# Mutating a minibinder against a TniQ family protein

The target was a TniQ family protein from Oligoflexus sp.

Target sequence: MSEGWPLHPTPYDHELLSQWIRRIAKVYGVSYYDFCQRVLGLDRIERLHLDYQPSEKTLDILSKGTRQPIELLRERNVTAQSHLIEKELEKGGSGDPELIWKITKNLAGEGWPLPI

Starting binder sequence: SIKVHSKILYMEIQRIAKKLRKVSTLKKPELLEDGNLAIAALKFKSGDVTVTVLLLITLKGNEVLRIEREDSKEKKSIDFELNKDGSVTIKKN

The two are predicted to dock like this:
């Protein structure tokens, strides 16, 4: 079978799609903008919406290229991560503190740096 | 793009805080320094880890001020502030 892309860093836990794509682009020595346009086929509006409502086409390209399950990629946006926090908070005292903290920390950060 | 991301996080967290009205009665209301109605804390515990969501309760609804994580070794927090110019300040400790 054809393989995916030759180099692809694994996404960090709860990492947003744009954060992960920036790390992928860096590995290939191209700008985030160029990777989105040339590899993912995104226009400017689609790129700006990656962390809110990524298209299934975009997720499919990423899934096939990186060999990541598309189900996991669907959750790598602000809306999906916010809903995970919301579910835990609605449990009241039964909510999972580590999950609340980890997602909040990831959403508050710029993402995980890739050493170059 | 970091400023846009921070503002959206702030607004999502505040949207969630408005839904938590019924669980915000964990502490007795107190008069706040800025004249708001009360400060409340929601605590989530598992093992030695405690996460506290600190809420400002106002006549217009709840706002999250801070999410704090503490264990036996360290205490860290993320503080939220909407500035007058519409930008969001997120401080990590």
């Amino acid at each position: 079978m054809s393989e995916g892309w030759p180099l692809h860093p694994t996404p960090y836990d709860h990492e947003l799609l744009s954060q992960w794509i920036r790390r992928i682009a860096k590995v290939y020595g191209v700008s985030y903008y160029d990777f989105c346009q040339r590899v993912l086929g995104l226009d400017r509006i689609e790129r700006l919406h990656l962390d809110y409502q990524p298209s299934e086409k975009t997720l499919d390209i990423l899934s096939k290229g990186t060999r990541q399950p598309i189900e996991l990629l669907r959750e790598r946006n602000v809306t999906a991560q916010s809903h995970l926090i919301e579910k835990e908070l609605e449990k009241g005292g039964s909510g999972d503190p580590e999950l609340i903290w980890k997602i909040t920390k990831n959403l508050a950060g710029e993402g995980w740096p890739l050493p170059i | 793009s970091i400023k846009v991301h921070s503002k959206i996080l702030y607004m999502e967290i505040q949207r969630i805080a408005k839904k938590l009205r019924k669980v915000s009665t964990l502490k007795k209301p107190e008069l706040l320094e800025d004249g708001n109605l009360a400060i409340a804390a929601l605590k989530f515990k598992s093992g030695d880890v405690t996460v506290t969501v600190l809420l400002l309760i106002t006549l217009k609804g709840n706002e999250v001020l801070r999410i704090e994580r503490e264990d036996s070794k360290e205490k860290k927090s993320i503080d939220f502030e909407l500035n007058k110019d519409g930008s969001v300040t997120i401080k990590k400790n």

All structures and effects on binding reported here were computed, not measured in experiments.

## F44M and I78W

The F44M/I78W mutant, modelled with the target, was seemingly a far weaker binder than its parent, the starting design. Binder F44, on strand 3, had packed against target L89, G92, G95, P97 and I100, and I78, on strand 6, against target W101, T104, K105 and A108. Flexible methionine or bulky tryptophan may have fitted poorly, but no reliable complex emerged to show which. Both mutations were discarded.

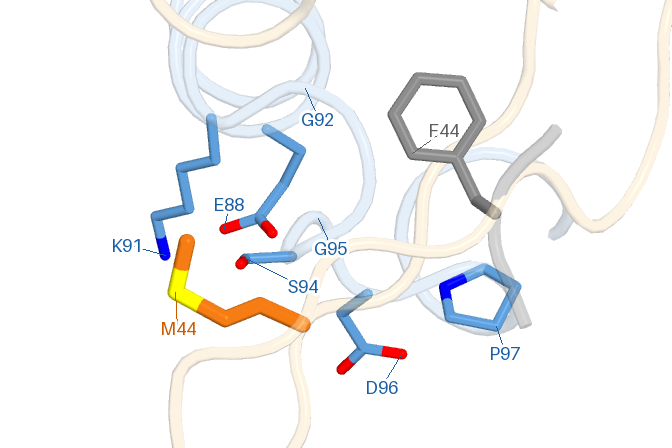
F44M overlaid on the parent's pose near target G92, G95 and P97, with the old side chain gray, the new one orange and target residues blue. Here and below, any dashes link polar atoms that lie close in one sampled model; only those that persist from model to model count as bonds in the text.

## L9F and K92L

The prediction classed L9F with K92L as strongly affinity-reducing. In the parent, L9 on helix 1 had contacted target L107 and A108, and K92 on strand 7 had also met A108. The pair added bulk and removed a charge around the same patch, but without a dependable pose, neither could be singled out. The parent was kept.

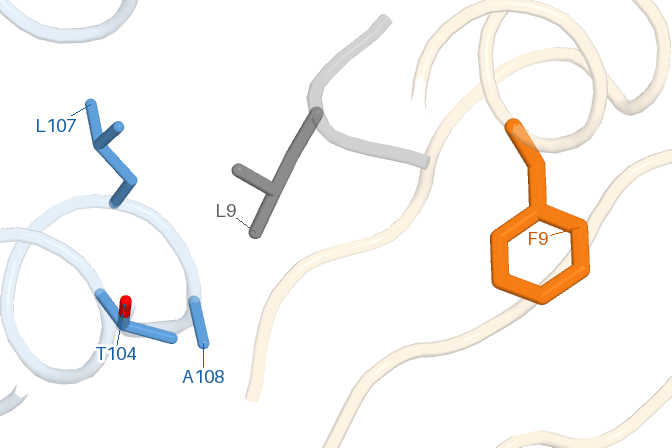
L9F superimposed on the parent's pose beside target T104, L107 and A108.

## F44L and F80K

According to the prediction, F44L and F80K made the binder far worse at holding the target. Leucine shrank the side chain facing target L89 and P97. Binder F80, on strand 6, had only grazed target T104, so a charge there may have disturbed the binder's own packing. No credible pose was found, and the parent remained.

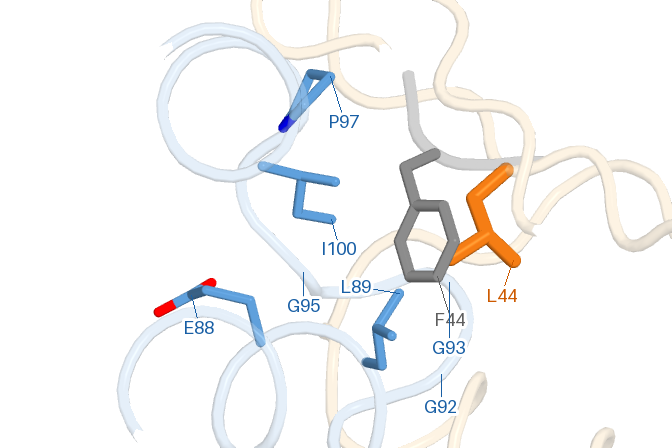
F44L placed in the parent's pose among target L89, P97 and I100.

## K43F and V51M

The modelled K43F/V51M mutant appeared to bind far more weakly and was dropped. Binder K43, on strand 3, had merely brushed target G93, while V51, on strand 4, had rested on target P97. The longer methionine may have crowded that proline, although the placement was too uncertain to tell.

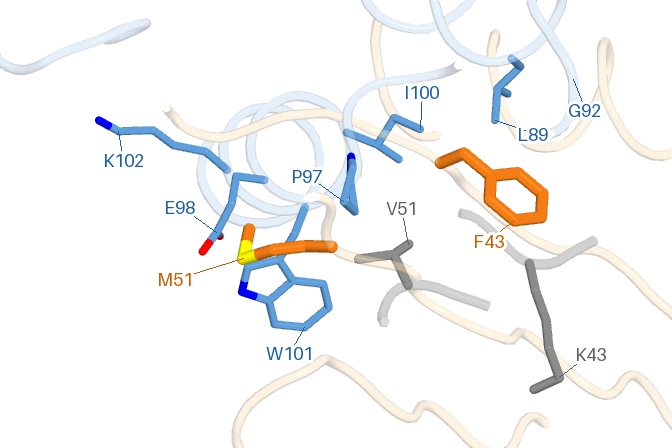
V51M and K43F overlaid on the parent's pose near target G92, P97 and W101.

## I8T, L9I, V51F and I78N

Together, I8T, L9I, V51F and I78N were predicted to reduce affinity sharply. Binder I8, on helix 1, had packed on target Y52, and I78 on the helix bearing target W101; both became smaller and polar. The other mutations reshaped side chains facing target L107 and P97. Lost nonpolar contact was a plausible cause, but no trustworthy complex was obtained. None was retained.

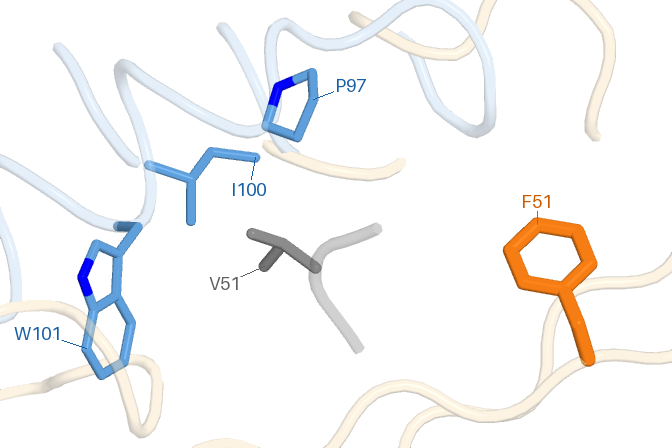
V51F set into the parent's pose beside target P97, I100 and W101.

## H5Y, I8Y, L20D and R69T

By prediction, H5Y, I8Y, L20D and R69T left the binder much less able to hold the target, with no settled pose. The tyrosines replaced a loop histidine that had skimmed target V78 and L107, and the isoleucine on target Y52. L20D put a charge where helix 1 had met nonpolar target L89. R69T, on strand 5, removed an arginine that had paired with target E98 and lain against W101. Either of those last two changes could have been costly, and the parent stood.

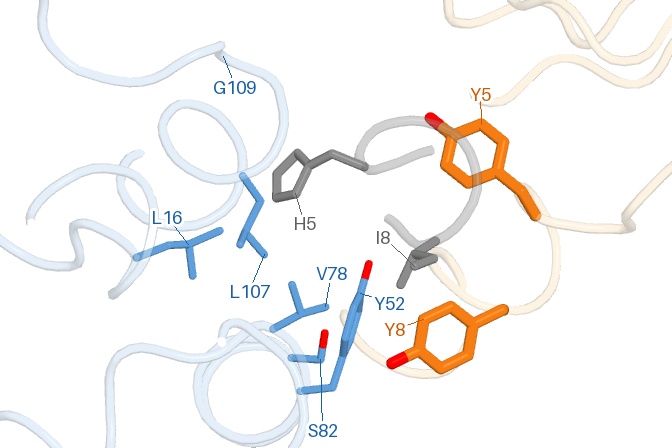
H5Y and I8Y superimposed on the parent's pose near target Y52, V78 and L107.

## L20R and I90M

In complex with the target, the L20R/I90M mutant was modelled as a far weaker binder. Binder L20 had packed on target L89, whereas I90, on strand 7, had made only glancing contact with target A108. A charged group may have suited L89 poorly, but no reliable pose was available to check this. The mutant was set aside.

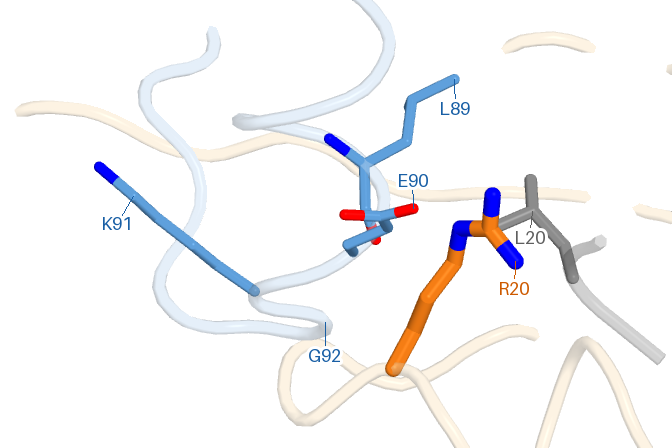
L20R laid onto the parent's pose beside target L89 and E90.

## H5M, F44L, V51E and I67L

The computed effect of H5M, F44L, V51E and I67L was a large loss of affinity. Binder H5 had been peripheral, but F44 and V51 had both covered target P97, and I67, on strand 5, had met target W101 and T104. Burying glutamate against proline was a likely penalty, though the uncertain pose left the cause open. The parent was unchanged.

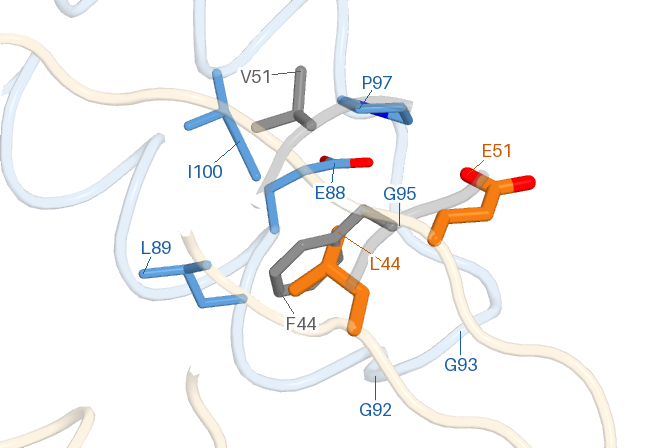
F44L and V51E with target L89, P97 and I100.

## I16R and K76W

The prediction had I16R and K76W greatly loosening the binder's hold. Binder I16, on helix 1, had packed on target S82 and E86, and K76, on strand 6, on target W101. Arginine might in principle have paired with E86, and tryptophan stacked on W101, but no convincing complex formed, perhaps for lack of room. Neither was kept.

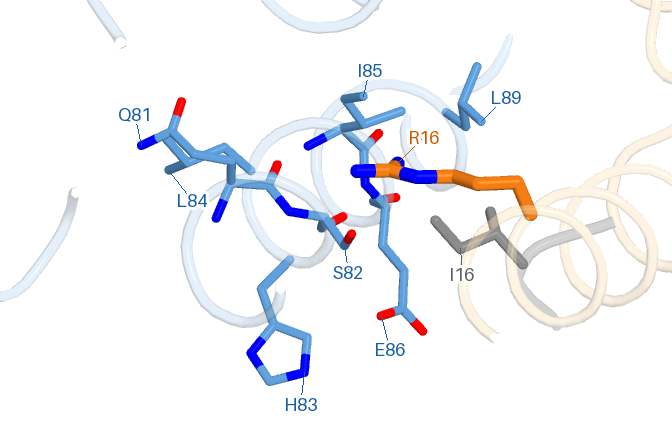
I16R overlaid on the parent's pose near target S82, I85 and E86.

## F44V and K76E

The F44V/K76E mutant, modelled with the target, was seemingly a stronger binder and became the parent. Binder V44 kept the contacts with target L89, G95, P97 and I100 but lost G92, while binder V53 newly reached L89. E76 lay against target W101 as the lysine had, forming no salt bridge. The charge reversal may have helped, but the contacts did not clearly explain the gain.

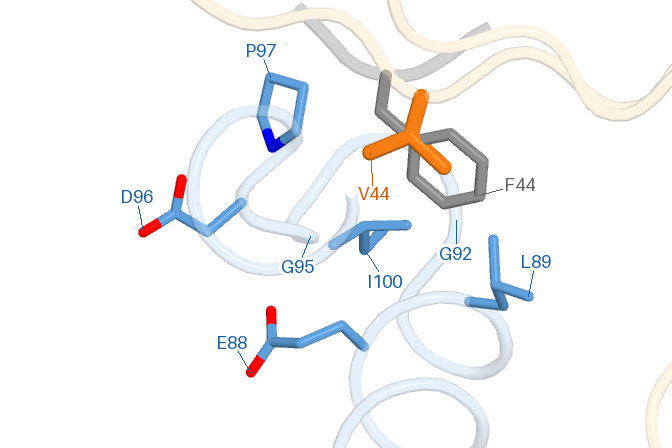
F44V with target L89, G95, P97 and I100.

## R15E and I16V

R15E with I16V was classed by the prediction as strongly affinity-reducing. Binder R15, on helix 1, had formed a salt bridge with target E86, so glutamate probably replaced attraction with repulsion. Valine also shortened the neighboring side chain that had met target S82 and E86. No dependable pose resulted, and the F44V/K76E parent stayed.

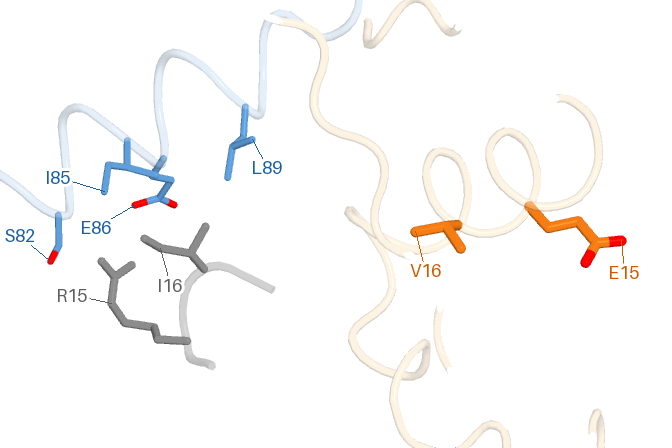
I16V and R15E superimposed on the parent's pose beside target S82 and E86.

## V44M and I67N

According to the prediction, V44M and I67N made the binder far worse at holding the target, and it found no clear pose. Methionine replaced the compact valine against target L89 and P97. Asparagine put a polar amide where isoleucine had covered target W101 and T104, possibly spoiling that packing. Both were rejected.

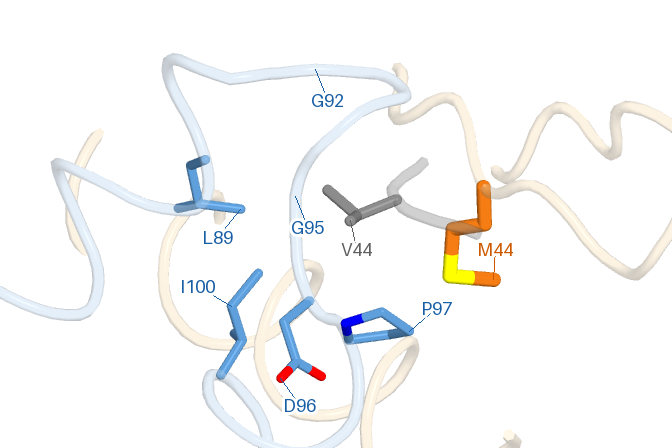
V44M placed in the parent's pose near target L89, P97 and I100.

## I2Y, I8Y, L20I and V49E

The modelled I2Y/I8Y/L20I/V49E mutant seemed a far weaker binder. Binder I2, on strand 1, had lightly touched target L114 and P115, while I8 had met target Y52 and L20 target L89. Binder V49, on strand 4, had packed on target P97 and E98, so glutamate there may have been repelled by E98. No reliable complex confirmed this, and the parent was retained.

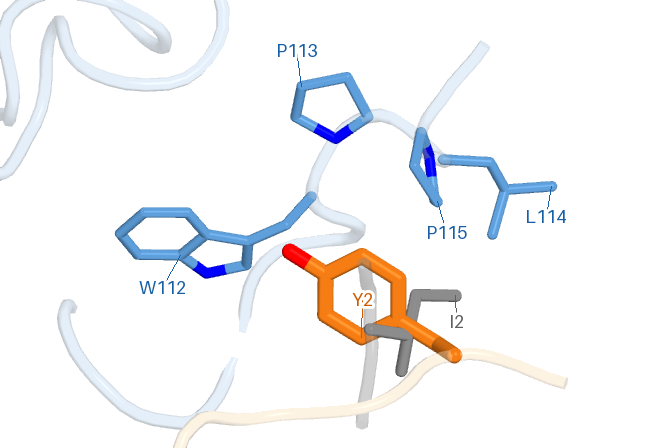
I2Y overlaid on the parent's pose beside target L114 and P115.

## I8Y and V44F

I8Y with V44F was predicted to enhance affinity, and this mutant became the parent. Binder Y8 kept the contact with target Y52 and also packed against and hydrogen-bonded to target Q53. The restored F44 spread beyond the valine's footprint to target E88, G92 and G93, plausibly because a flat ring suits a glycine-rich loop.

Nearby, binder S6 replaced H5 as a hydrogen-bond partner of target Y52, and binder E12 gained target V78 and T79. Binder L9 lost its packing on target L107, as did I16 on target E86. Neither mutation could be credited alone.

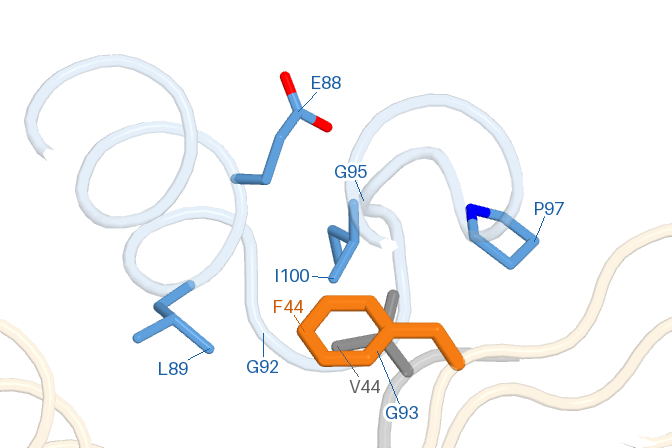
V44F among target E88, L89, G92, G93 and P97.

## V4I, H5Y, Y8I and L9F

In the prediction, V4I, H5Y, Y8I and L9F made the binder better at holding the target, and all were carried forward. Binder L9 had only grazed target Y52, V78 and L107, whereas F9 packed against them, apparently filling the space between. I8 stayed on target Y52 but gave up Q53. I4, on strand 1, newly brushed target Y52, L114 and I116, while position 5 made no lasting contact before or after. Binder S6 gained packing on target Y52, and binder L20 lost target L89.

F9 offered the clearest explanation, although it was not isolated. Its poor showing alongside K92L suggested that the accompanying residues mattered.

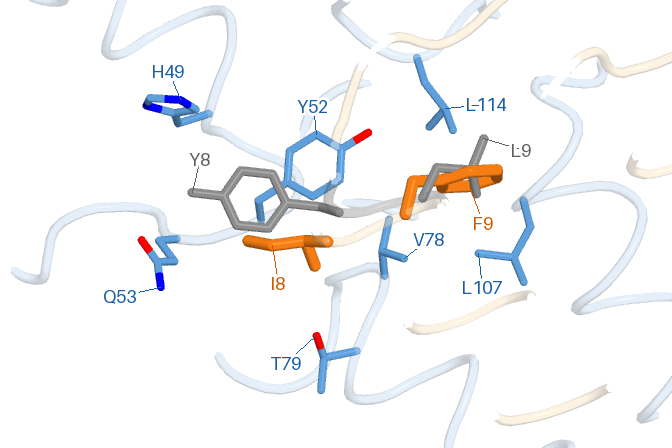
L9F and Y8I with target Y52, Q53, V78 and L107.

## F9S, S46I, F80M and K92I

The F9S/S46I/F80M/K92I mutant, modelled with the target, was seemingly a far weaker binder and was discarded. Binder S9 kept only faint contact with target Y52. F80 had packed on target T104, L107 and A108, but M80 just skimmed T104 and A108. I46, on strand 3, still met target P97, and residue 92 moved from target A108 to E110.

The binder shifted: its K7 gained target L16, a salt bridge to D51 and a backbone hydrogen bond to Y52. Meanwhile, binder S6 and I8 lost their packing on target Y52, and E12 on target T79. Removing both aromatic rings beside target L107 probably outweighed the new polar contacts.

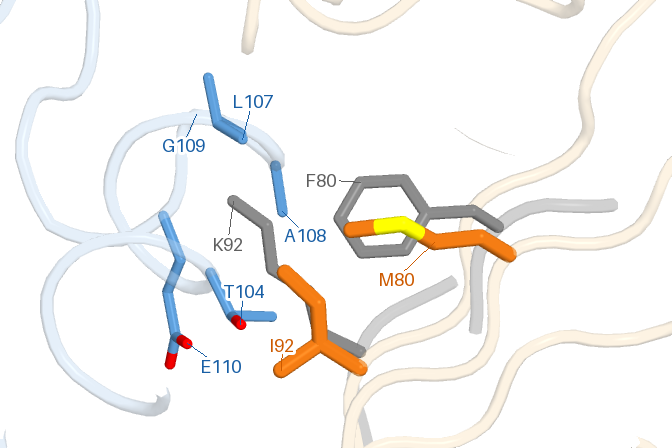
F80M and K92I with target T104, L107, A108 and E110.

## The resulting design

The best design overall was the V4I/H5Y/Y8I/L9F mutant, which had a confidently modelled interface and was predicted to bind far better than the starting design. With positions 8 and 44 back to their original residues, its net mutations were V4I, H5Y, L9F and K76E.

Final binder sequence: SIKIYSKIFYMEIQRIAKKLRKVSTLKKPELLEDGNLAIAALKFKSGDVTVTVLLLITLKGNEVLRIEREDSKEKESIDFELNKDGSVTIKKN

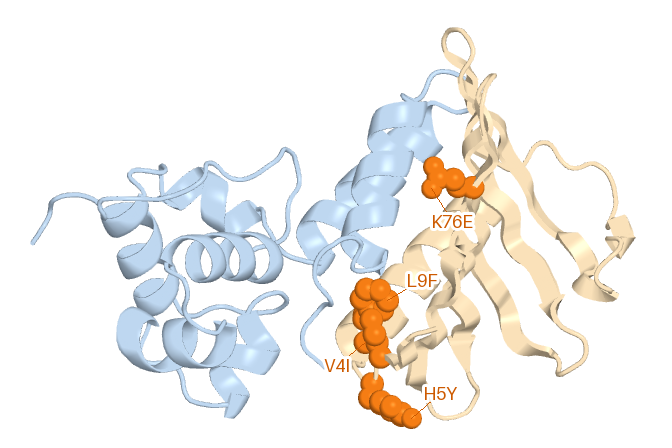
The whole final complex, with the target pale blue, the binder pale orange and side chains that differ from the start as orange spheres.

## What the target wants from a binder

The predictions favored broad nonpolar coverage. Binder F9 lay against target Y52, V78 and L107, with isoleucine or tyrosine at position 8 also meeting Y52. F44 covered target L89, P97, I100 and the glycine-rich loop, although valine was tolerated. Compact V49, V51 and V53 lined target E98, P97 and L89, and binder I16 met target S82 and I85. Binder I67, I78 and F80 covered the target helix from W101 to A108.

The favored designs also placed positive charges opposite target glutamates: binder R15 with E86, K19 with E90 and R69 with E98. They carried glutamate at position 76, whose role remained unclear.

The predictions disfavored mutants with polar replacements at binder positions 9, 51, 67, 78 or 80, charges at 20, acids at 15 or 49, methionine or leucine at 44, or loss of R69 or K92. Because every mutant combined mutations, these cautions applied to the combinations tested and remained inferences for any single residue.